Researcher: The target is a HigA family addiction module antidote protein from Rhodospirillales.

Target sequence: MTRPNIHPGELLTEEFLKPIGVTTDDLARGLKVPHETISAIVGGRRGVCVDTALRLSRYFGTSDRFWLEAQLCYDLEHARGQAHTIQSEVKPLNPAA

Starting minibinder: MPRLSEEDRRRAQRARAIVADDLEQFKETGRRETLARIARAAVRYLPPPVAELFRRDLEAIDAIPPGRLGELPEALQRIADEFFAEQ

Backbone model:
């Protein structure tokens, strides 16, 4: 069982690249993005931006939202340690009394 | 189904959000291989007690021949039913 906060690069590697036999070099060429972009995503050092997410969706035949939702899930869980700070700094909008 | 902690229930909801469009579309598409990969990805987000229920089903997915037309494998159907059952 993998960690609860799964980076999109792990999904890409374990469920797509390895089973299909696509190398990171093949993927970078297929997506028309720099190899460094793919390498960083696979290594967990970079998130999937919107442009790359849509290219991945087209390349692998997922819905347009698949990689975007995976990234959002990762970002929200990653930011959970910031919740206390945000709640102390930003107050909910209060109606005028 | 086992009782889920609030955190595990939240993870299951997020897993459903990640794959909802793809699983909802399985009735409309013949792309069974892609749906199988998406189902495997979704199970990674499920709480451990729930994910274990699908482990053997996911292992059986690799046995489905490429190019098999029109049939949703039983494992994918069971996973789709679990994700859309709400209760």

All structures and binding effects here are computed predictions, not measurements.

Tell me whether replacing the binder's E with D at position 7 and Y with A at position 45 leaves it binding better or worse.

Modeller: Worse, by prediction. The replacements shorten an acid in helix 1 and remove a ring from helix 2. Neither design docks reliably, so contacts cannot explain the loss. The start remains the running best.

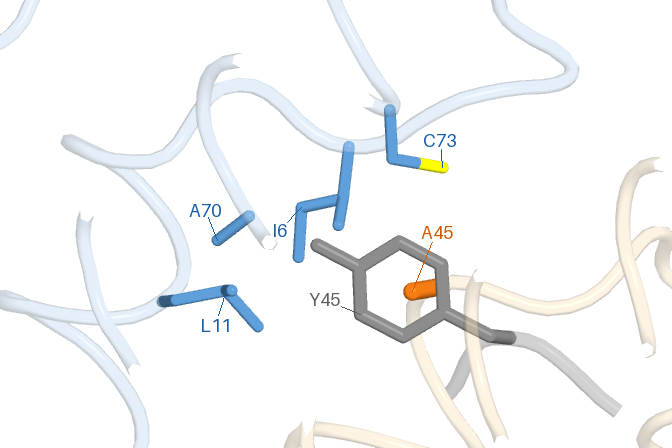
Y to A at binder position 45, old side chain gray and new orange, with target I6, L11, A70 and C73 in blue. In every panel, a dashed line is a polar contact in that particular model; some don't hold up in repeat predictions, and the text doesn't count them.

Researcher: Is the mutant with R to A at position 10 and A to G at position 51 expected to keep, gain or lose binding?

Modeller: Likely to lose it. Helix 1 gives up a charge and helix 3 gains flexibility, but with docking still uncertain, the cause is unclear.

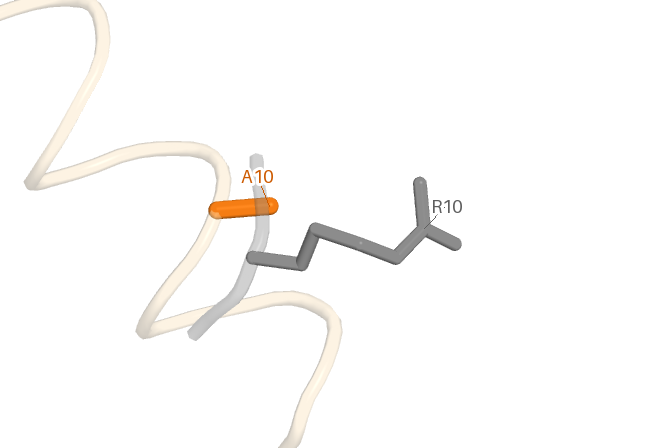
R to A at binder position 10, the old binder overlaid on the new pose, with no target residue nearby.

Researcher: Tell me if V to H at position 19, R to G at 40 and R to E at 44 compromise binding.

Modeller: Yes, predicted binding is compromised. Helix 1 loses a hydrophobic side chain and helix 2 two positive charges, again with no dependable pose to interpret.

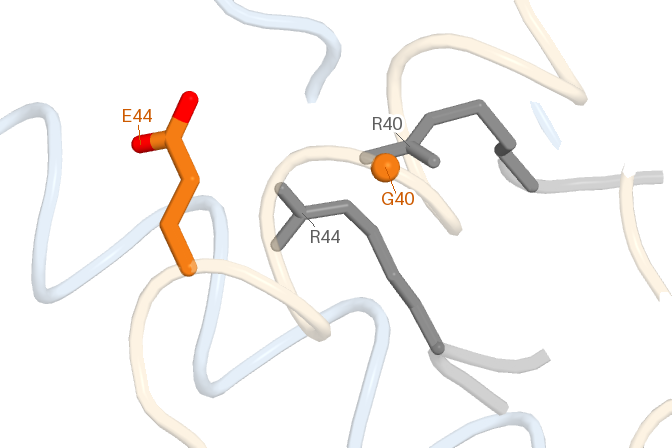
R to E at binder position 44 and R to G at 40, the old binder overlaid on the new pose, with no target residue nearby.

Researcher: Would one anticipate weaker binding with R to Y at position 14, I to V at 38 and Y to L at 45?

Modeller: No, better binding is anticipated, and a defined pose emerges. In binder helix 1, Y14 lies against target C73 and E77, hydrogen bonding to the latter. In helix 2, V38 meets target T62 and F66, while L45 grazes target I6. Covering nonpolar surface plausibly helps, though no single replacement can be credited. This becomes the running best.

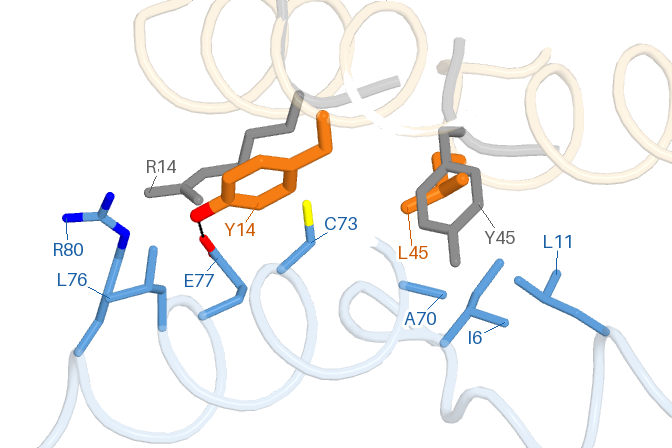
R to Y at binder position 14 and Y to L at 45, with target I6, L11, C73 and E77.

Researcher: Do D to E at position 22 and Q to N at 25 weaken or strengthen the association?

Modeller: They strengthen it in the prediction, and both carry forward. These helix 1 residues face a target loop. Binder E22 keeps contact with target T62 and a hydrogen bond to the S63 backbone, losing the bond to its side chain. Binder N25 keeps the bond to the target's G61 backbone but not to S63. Those losses do not explain a gain, but a new salt bridge from binder D8 to target R3 may contribute.

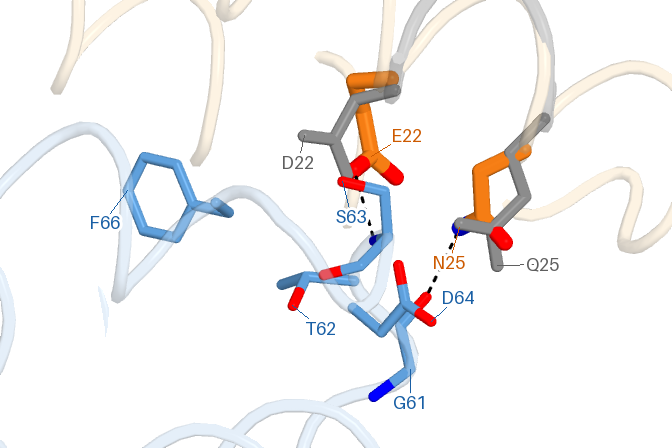
D to E at binder position 22 and Q to N at 25, with target G61, T62 and S63.

Researcher: Could you check whether V to A at position 43 and L to Y at 45 give the target a stronger partner?

Modeller: Yes, a stronger predicted partner, and the new running best. Position 43 in helix 2 has no lasting target contact either way. Where binder L45 only brushed target I6, L11 and C73, the restored tyrosine rests against them, and its backbone hydrogen bonds to target R3. The larger ring probably fills this hydrophobic patch better.

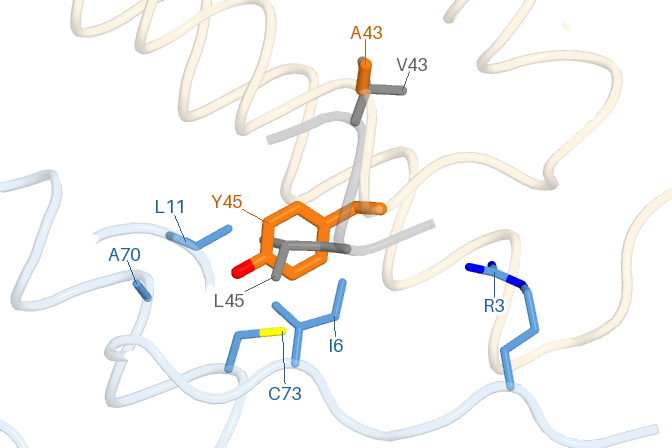
L to Y at binder position 45 and V to A at 43, with target R3, I6, L11 and C73.

Researcher: Is binding better or worse with I to F at position 18, V to I at 19 and Y to L at 45?

Modeller: Far worse, by prediction, with no reliable docking. In helix 1 of the running best, I18 contacts target F66, while V19 has no steady partner. Losing the binder's Y45 ring is a plausible cause, but the three replacements cannot be separated.

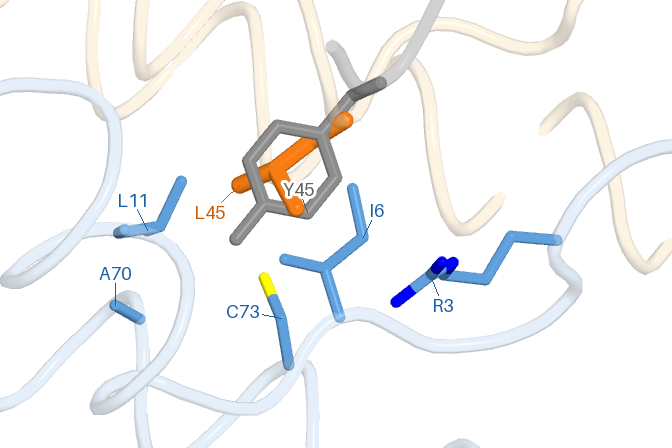
Y to L at binder position 45, with target R3, I6, L11 and C73.

Researcher: Should E to Q at position 22 and R to P at 37 keep, gain or lose binding?

Modeller: They are likely to lose a great deal. Binder Q22 hydrogen bonds to target S63 but leaves T62. In helix 2, R37 reached target F16 and I20, whereas proline reaches only F16. Binder D21 also loses its salt bridge to target R65, and binder V38 its contact with target T62. Proline lacks a backbone NH and may distort the helix.

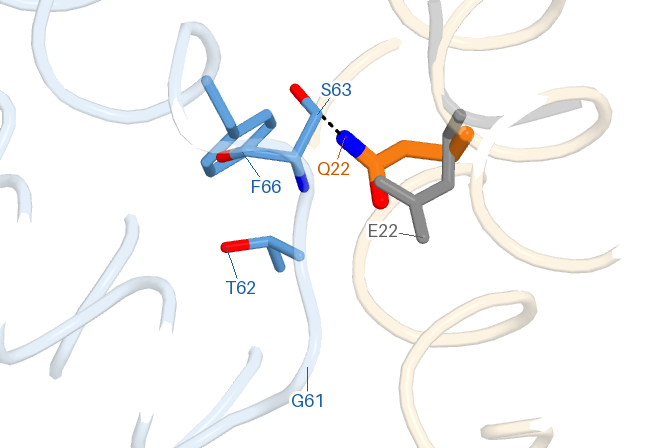
E to Q at binder position 22, with target G61, T62, S63 and F66.

Researcher: Do Y to R at position 14, V to A at 38 and A to Y at 41 compromise binding?

Modeller: Yes, severely in the prediction, and the pose becomes uncertain. Binder Y14 lay along target E69, A70 and C73. In helix 2, V38 and A41 both touched target F66. Alanine may leave a gap there and tyrosine may crowd it, though neither is tested alone.

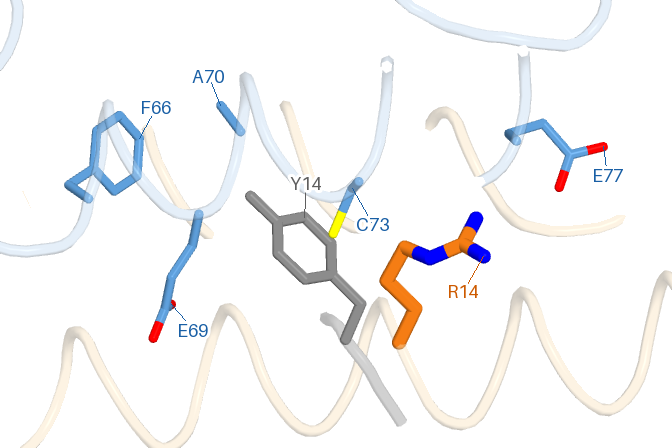
Y to R at binder position 14, with target E69, A70, C73 and E77.

Researcher: Would one anticipate weaker binding with R to N at position 11, E to T at 22 and V to L at 38?

Modeller: Yes, much weaker binding is anticipated, without a trustworthy pose. Binder R11, in helix 1, hydrogen bonded to the backbone of target R3 and P4 and formed a salt bridge with target E77. Asparagine lacks that reach and charge. The other replacements may disturb the fit around target T62.

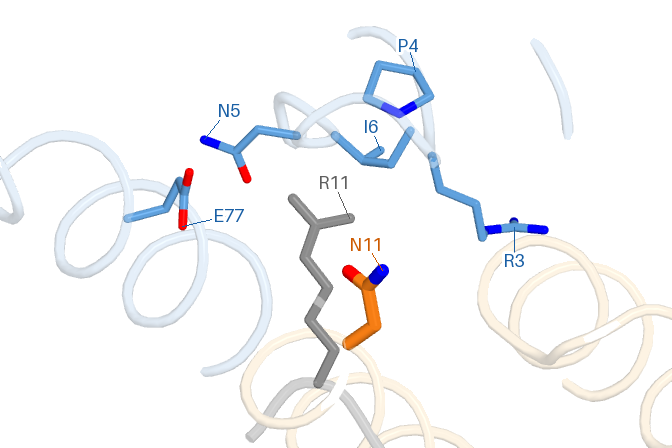
R to N at binder position 11, with target R3, P4 and E77.

Researcher: Do R to Q at position 10, Y to N at 14 and A to R at 17 weaken or strengthen the association?

Modeller: Neither, in the prediction, so the running best stands. All three sit in helix 1. Q10 removes a positive charge near target R80. N14 retains target C73 but loses the ring's contacts with E69 and A70. R17 forms a salt bridge with target E69, which alanine only skimmed. Better charge pairing may offset the lost contacts.

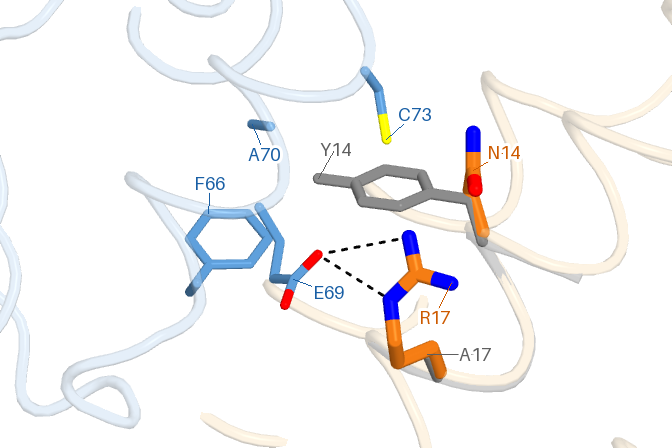
Y to N at binder position 14 and A to R at 17, with target E69, A70 and C73.

Researcher: Could you check whether R to H at position 40 and Y to L at 45 make a stronger partner?

Modeller: No, a much weaker predicted one. Either residue at binder position 40 just grazes target E15. L45 loses the backbone bond to target R3 and the contact with L11, and only brushes I6 and C73. That points to the missing tyrosine, although histidine could contribute.

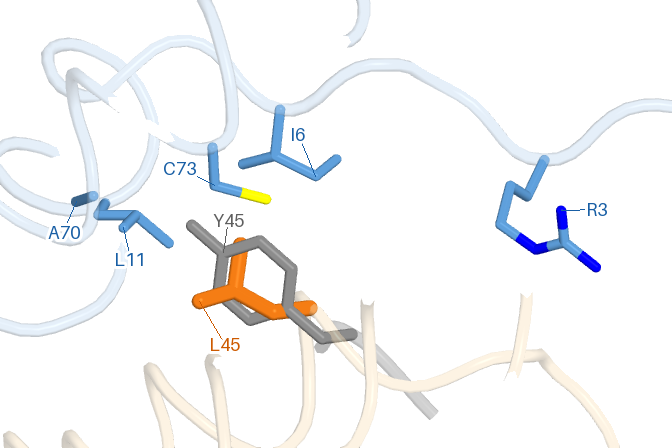
Y to L at binder position 45, with target R3, I6, L11 and C73.

Researcher: Tell me whether D to N at position 8, E to Q at 22 and R to K at 37 leave binding better or worse.

Modeller: Far worse, as modelled, with no settled pose. These look conservative, but neutralizing binder D8 in helix 1 removes the salt bridge to target R3. Binder E22 also loses its charge beside the target loop, and lysine may cover target F16 and I20 less well than arginine.

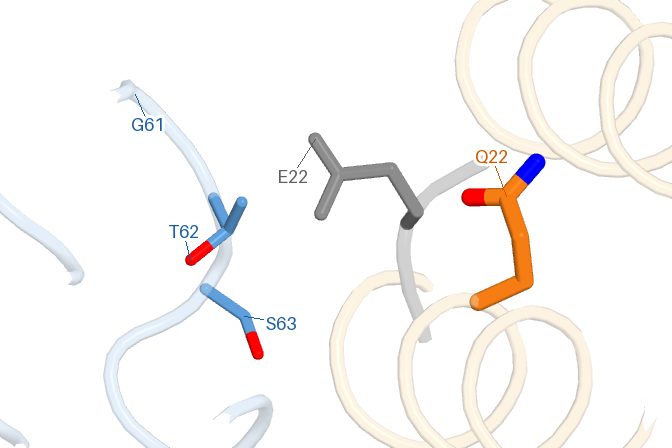
E to Q at binder position 22, with target G61, T62 and S63.

Researcher: Is the mutant with R to E at position 10, R to A at 11 and E to R at 22 expected to keep, gain or lose binding?

Modeller: Likely to lose it heavily, along with reliable docking. Binder E10 could in principle complement target R80. However, alanine cannot make the side-chain bonds of binder R11, and R22 brings bulk and reversed charge to target T62 and S63.

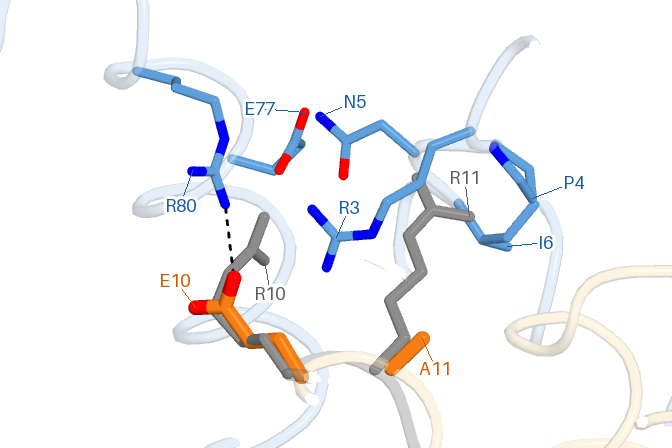
R to A at binder position 11 and R to E at 10, with target R3, P4, E77 and R80.

Researcher: Tell me if R to Y at position 37, V to H at 38 and L to D at 46 compromise binding.

Modeller: Yes, predicted binding falls sharply and the placement is uncertain. Tyrosine replaces the flexible arginine over target F16 and I20, and histidine puts a polar ring where valine met target T62 and F66, plausibly a poor fit. Binder L46, in a loop, had only fleeting contact with target R3.

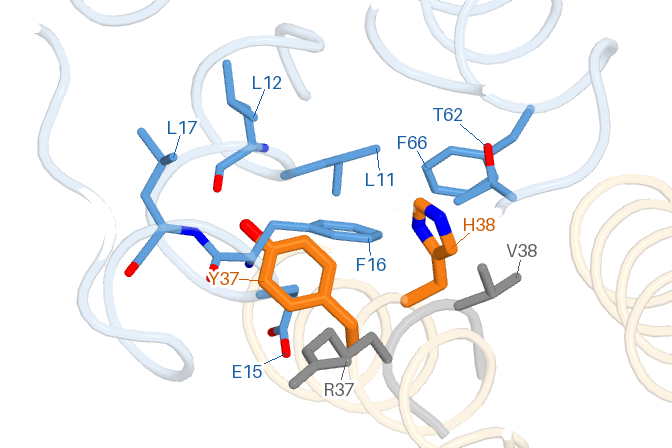
R to Y at binder position 37 and V to H at 38, overlaid on the earlier pose, with target E15, F16, T62 and F66.

Researcher: Would one anticipate weaker binding with M to P at position 1, I to F at 18 and T to A at 34?

Modeller: No, better binding is anticipated, and all three are kept. Binder position 1 makes no steady contact. Where I18 met only target F66, F18 also spans E69, A70 and C73. In helix 2, A34 stays against target G61 and T62 but loses threonine's hydrogen bond to the target's F60 backbone. The ring's wider coverage is the likeliest benefit. F18 also appeared in a much weaker mutant, but that one lacked Y45.

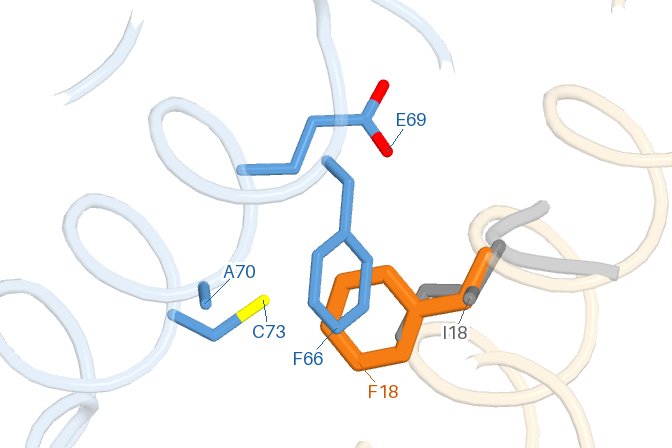
I to F at binder position 18, with target F66, E69, A70 and C73.

Researcher: Which design is best overall, and what does this target want?

Modeller: That last mutant, which docks confidently and is predicted to bind far better than the start.

Final sequence: PPRLSEEDRRRAQYARAFVADELENFKETGRREALARVARAAARYLPPPVAELFRRDLEAIDAIPPGRLGELPEALQRIADEFFAEQ

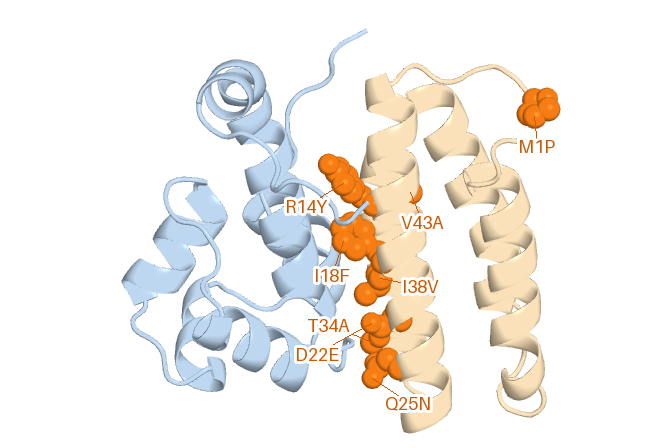
The final complex, target pale blue and binder pale orange, with side chains that differ from the start as orange spheres.

The predictions favor two binder helices presenting aromatic rings: F18 over the target surface from F66 to C73, Y45 against target I6 and L11, and Y14 by target C73 and E77. Position 14 seems negotiable, since asparagine is tolerated alongside Q10 and R17. Small side chains, binder A34, V38 and A41, suit the close approach to target G61, T62 and F66.

Polar contacts surround this core. Binder D8 and R11 engage the target's N-terminal stretch, while binder E22 and N25 hydrogen bond to its loop backbone at S63 and G61. Binder R10, D21 and R44 pair with target E77, R65 and E10/E15 respectively, and binder R37 covers target F16 and I20.

In this pose, the predictions argue against leucine at binder position 45, shortening R11, neutralizing D8 or E22, replacing R37, and altering the snug fit at 38 and 41. Each warning rests on combined replacements, so individual effects remain inferences.